Designing a minibinder against the GldM C-terminal domain

Our starting design is a minibinder with two helices joined by a long loop, and it lies against the gliding motility-associated protein GldM C-terminal domain-containing protein from Flavobacteriia.

The target sequence: MNNKTKVLSVFLLILVISCKSDKTTITTYNSDEHVIIRINKKFKKIFRVNIPIKIKVKNNSIEKKSFIKIDYEYNPYSKGIGEDVYRLQGEESIKIKNNEKKTIAPYNCIDYLIYSWFRLDTLEVTQKEFKLYIEKMLVEKKDTLHIGTVKEFKIKHKELFEKLTNNDSISIQFLDDDKLGERITVPVKW

The starting binder: MTEEEADAKLFNKMEAEDMEENIDEDDYVDDEEDEGSLYKRPKRKGKPSPYYILYRKLKREER

The first helix runs across the target's F43, F47 and T122, the loop reaches its K97 and R119, and the second helix rests against its I68 and L180. Every structure and every effect on binding here is computed, not measured.

We begin with D7R. In the binder's first helix, D7 hydrogen-bonds to the target's T122 and lies against its like-charged D121. The predicted effect is strongly negative. No reliable pose emerges, so we cannot read new contacts, but the aspartate's hydrogen bonds may matter more than the charge repulsion.

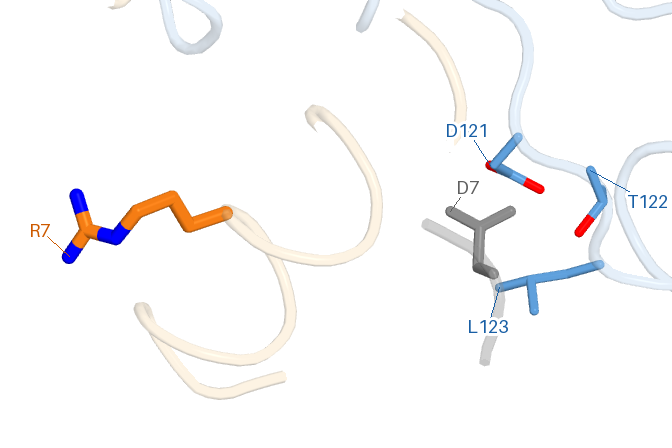
D7R overlaid on the earlier pose near target D121, T122 and L123, with the old side chain gray, the new one orange and target residues blue. Each close-up shows one of several predicted models, with close polar atoms joined by dashes; the text follows the consensus of the predictions, so the two can differ.

Next comes E15H/Y39Q. The binder's E15 touches target I81, while Y39, in the loop, lies against target R119 and hydrogen-bonds to it. This candidate is predicted to bind more weakly. Histidine adds contact with target F47, but glutamine loses the hydrogen bond to R119, a possible cause.

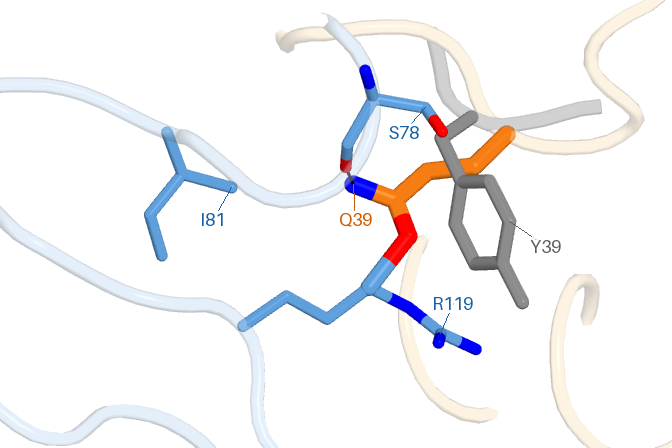
Y39Q with target S78, I81 and R119.

F11Q replaces a first-helix ring that contacts the target's F47, I81 and R119. It is predicted to improve binding and becomes the running best. Glutamine only grazes target residues 119 to 122, but the binder's M14 and E15 now reach target F47, and its D18 pairs with target R48. Perhaps the ring was keeping its neighbors from settling in.

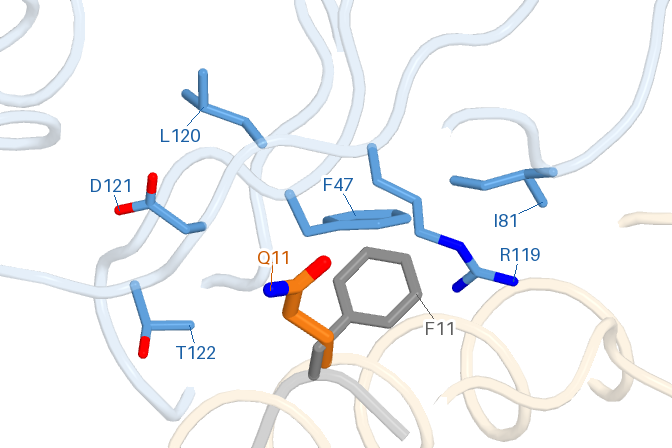
F11Q with target F47, I81 and R119 through T122.

In E33D/Y51D, the binder's loop residue E33 has no lasting contact, and Y51, in the second helix, touches target I68 and K101. The predicted effect is positive, and we keep both mutations. D51 retains those contacts and hydrogen-bonds to the backbone of K101, while D33 brushes target Y77. An acid beside a lysine is plausibly helpful, though we cannot divide the credit.

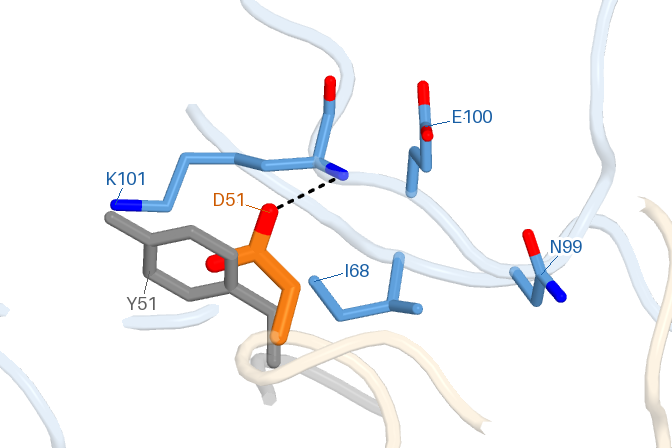
Y51D with target I68, N99, E100 and K101.

Now take K13S/D31S. The binder's K13 rests on target F43, near the like-charged K42, and its D31 forms a salt bridge with target K69. The pair is predicted to impair binding. Neither serine holds on to the target, probably being too short, and the binder's D51 loses its backbone hydrogen bond.

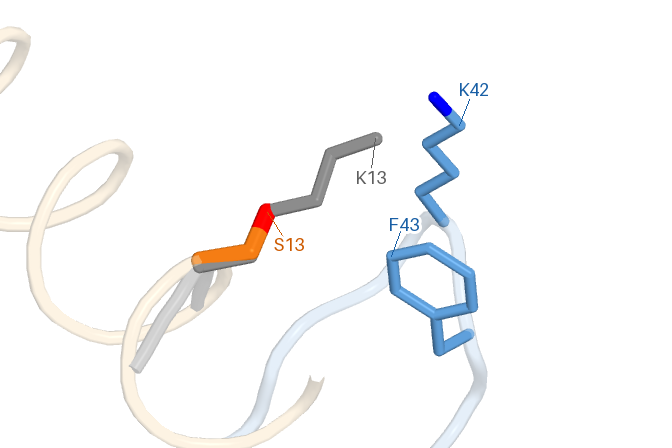
K13S with target K42 and F43.

I23G removes a loop side chain that makes no regular contact with the target. The candidate is predicted to bind more tightly and is carried forward. Glycine makes no contact either, but the binder's V29 now meets target K69 and its R44 hydrogen-bonds to the backbone of target I81. Added flexibility may let the loop fit more closely.

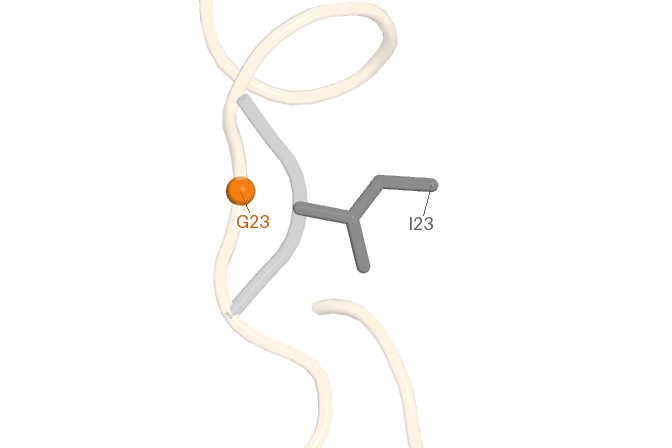
I23G, with no target residue near enough to draw.

Q11F/K59R changes the binder's Q11, which skims target residues 119 to 122, and K59, which touches target L180 near the positive R183. Binding is predicted to be much weaker. Arginine keeps the lysine's contacts. Phenylalanine regains its old ones, while the binder's E15 loses target F47 and its N12 loses a hydrogen bond to target R119. Given the earlier F11Q result, the ring is the likelier culprit.

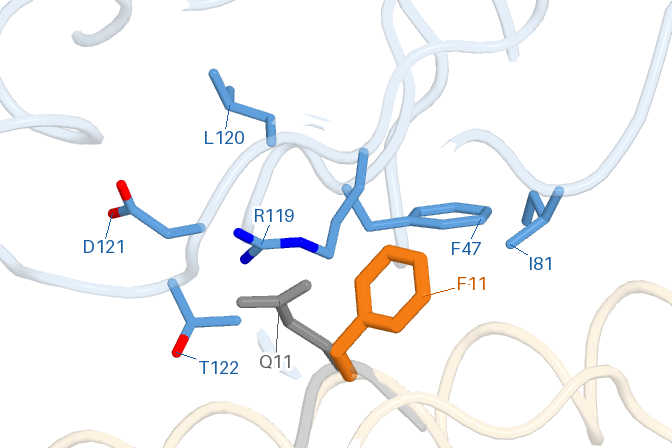
Q11F with target F47, I81 and R119 through T122.

With K40S/E62S, we alter the binder's K40, whose backbone hydrogen-bonds to target R119, and E62, which touches target L180. Predicted binding is essentially unchanged, so the running best stays. S40 keeps the bond, which needs no particular side chain, and S62 only brushes L180.

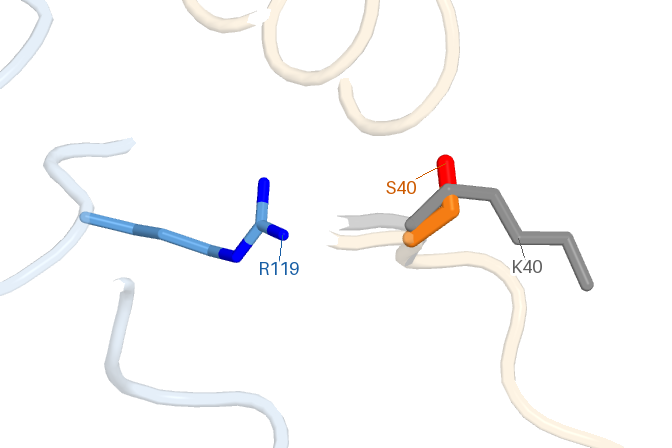
K40S with target R119.

In N22D/D26W, the binder's N22 grazes target R38, while D26 forms a salt bridge with target K97 and a backbone hydrogen bond to target N99. The predicted effect is negative. D22 gains a salt bridge with R38, but tryptophan leaves both of the aspartate's partners for target W117. That loss may outweigh the gain.

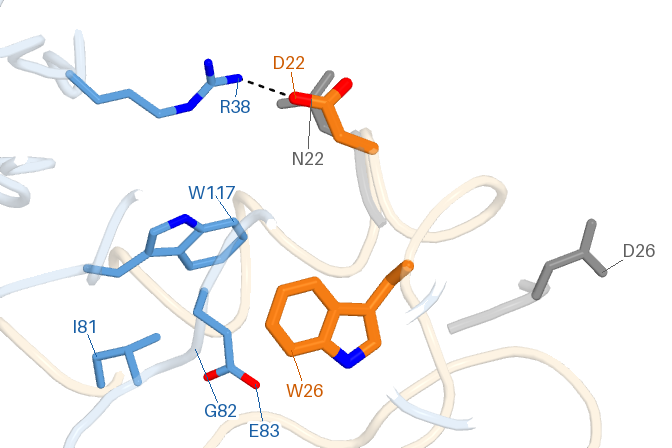
D26W and N22D, with the old binder overlaid on the new pose, near target R38, I81, E83 and W117.

Then we have E15H/D27N. The binder's E15 now touches target F47 and I81 and pairs with target R48, while D27 skims target K97 through N99. There is little predicted change, and neither mutation is kept. Histidine trades the salt bridge for a hydrogen bond to the F47 backbone, and asparagine moves to target G82 and E83. This hints that Y39Q caused the earlier E15H/Y39Q setback, although the backgrounds differ.

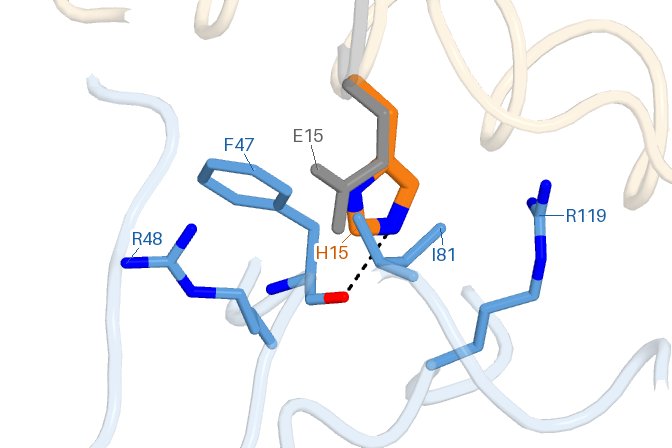
E15H with target F47, R48, I81 and R119.

R41K changes a binder loop arginine that hydrogen-bonds to the backbones of target Y77, G80 and I81. The predicted effect is neutral, and arginine stays. Lysine still reaches the Y77 and G80 backbones, which is apparently enough.

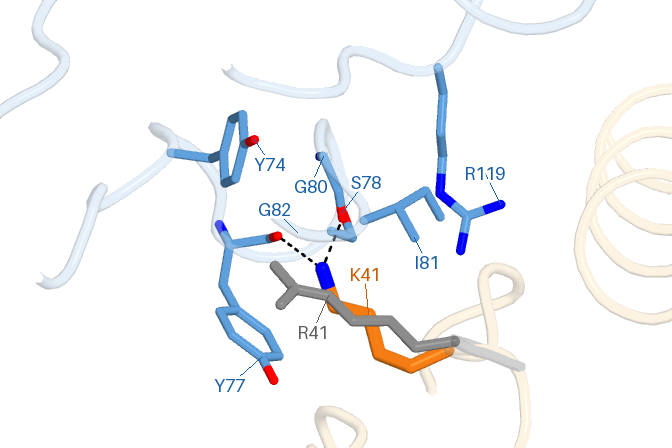
R41K with target Y77, G80 and I81.

D7Y returns to the binder aspartate that hydrogen-bonds to target T122 and touches target D121 and L123. It is predicted to impair binding severely. Tyrosine loses those bonds and turns toward target N40, F43 and K45, and the pose shifts. Together with D7R, this suggests that the site needs a small hydrogen-bond acceptor.

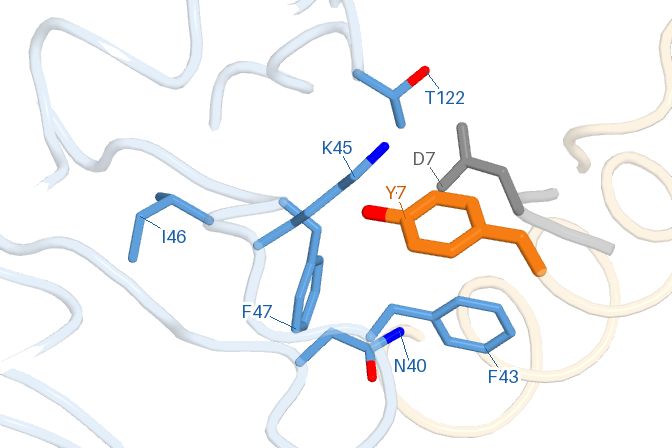
D7Y, with the old binder overlaid on the new pose, near target N40, F43, K45 and T122.

D26E/E32Y alters two binder loop residues: D26, which holds target K97 and N99, and E32, whose backbone hydrogen-bonds to target Y77. This candidate is predicted to bind far more weakly. Glutamate touches K97 without the salt bridge, tyrosine finds no stable partner, and the binder shifts. Either mutation could have unsettled the loop.

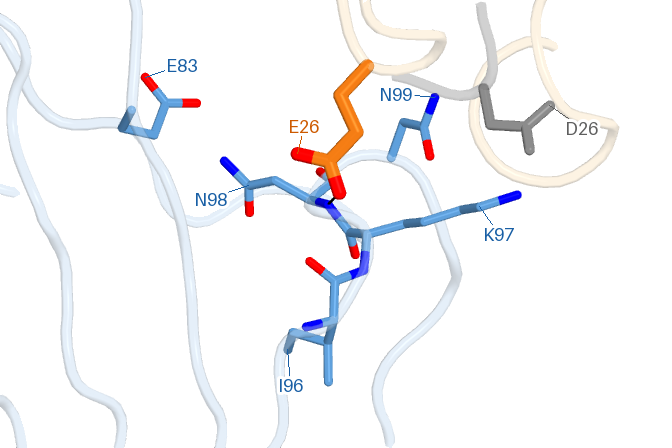
D26E, with the old binder overlaid on the new pose, near target K97, N98 and N99.

Consider M14R/D51N. The binder's M14 lies among target N40, F43 and F47, and its D51 hydrogen-bonds to the backbone of target K101. The predicted effect is large and negative. Arginine loses F47, asparagine loses the hydrogen bond, and the start of the first helix gives up contacts. Placing a charge on an aromatic patch and removing one beside a lysine could both contribute.

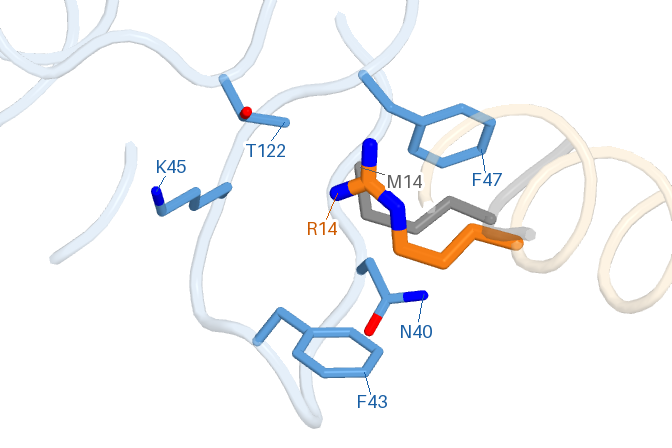
M14R with target N40, F43, K45 and F47.

Y52E replaces a second-helix tyrosine that touches target N99. Predicted binding stays about the same, and we keep tyrosine. Glutamate hydrogen-bonds to N99, but the binder's D26 and Y28 lose their backbone bonds to that residue, so the changes may cancel.

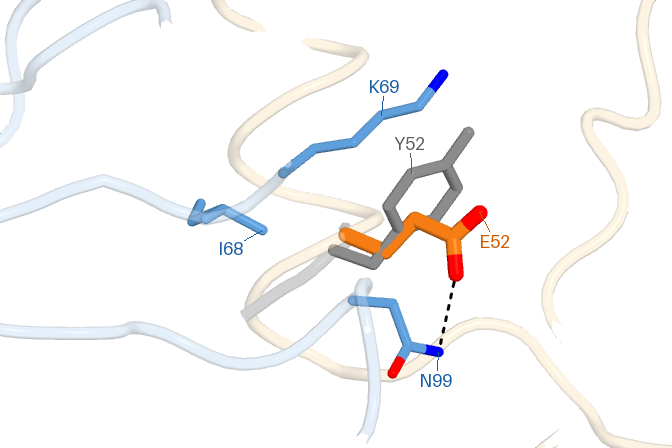
Y52E with target I68, K69 and N99.

E62K reverses the charge of a binder residue resting on target L180. It makes no appreciable difference to predicted binding and is not kept. Lysine touches L180 too, so charge seems unimportant here.

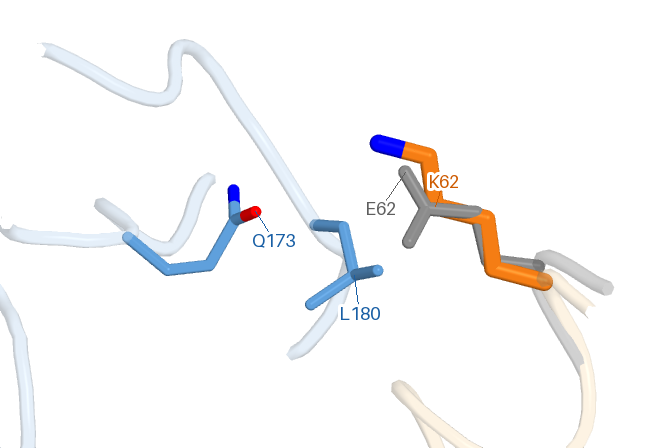
E62K with target Q173 and L180.

I53K/K59L changes the second helix, where I53 has no persistent target contact and K59 touches target L180 near R183. The pair is predicted to improve binding and becomes the running best. K53 stays clear of the target, while leucine keeps the L180 contact without the charge repulsion. That is a plausible explanation, though neither mutation is tested alone.

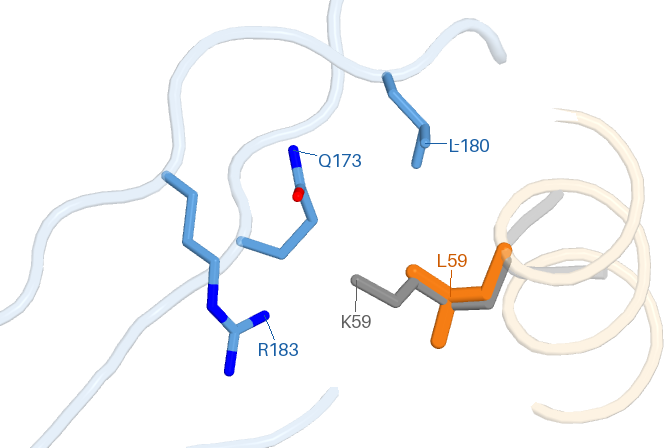
K59L with target Q173, L180 and R183.

Q11H/E15W replaces the binder's Q11, lightly touching target residues 119 to 122, and E15, which contacts target F47 and I81 and pairs with target R48. The candidate is predicted to bind much more weakly. Histidine takes up F47, tryptophan lies against target I81 and R119, and the salt bridge disappears. Two rings may crowd this surface.

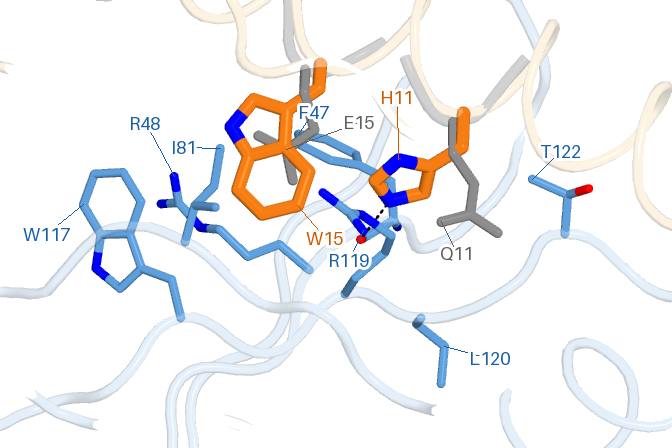
E15W and Q11H with target F47, R48, I81 and R119.

The best design overall carries F11Q/I23G/E33D/Y51D/I53K/K59L. It has a confidently modelled interface and is predicted to bind far more tightly than the start.

Its sequence: MTEEEADAKLQNKMEAEDMEENGDEDDYVDDEDDEGSLYKRPKRKGKPSPDYKLYRKLLREER

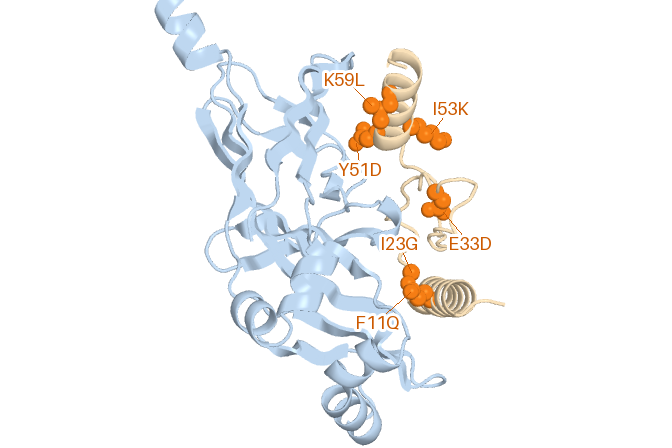
The final complex, with the target pale blue, the binder pale orange and side chains that differ from the start as orange spheres.

So what does this target want? In the binder's first helix, the predictions favor aspartate at 7 for target T122, glutamine over phenylalanine at 11, and nonpolar L10 and M14 against the target's aromatic patch of F43 and F47. The binder's acidic D18 meets target R38 and R48.

In the loop, they favor glycine at 23 and a positive side chain at 41 for the target backbone at Y77 and G80. In the second helix, they favor aspartate at 51 beside target K101 and leucine at 59 against target L180. Those two preferences come from paired mutations and are less certain, as is the case for keeping the binder's K13, D26, D31 and Y39. Binder positions 40, 52 and 62 look tolerant.

The predictions argue most clearly against a large side chain at binder position 7 or a ring at 11, and more tentatively against arginine at 14 or tryptophan at 15 or 26.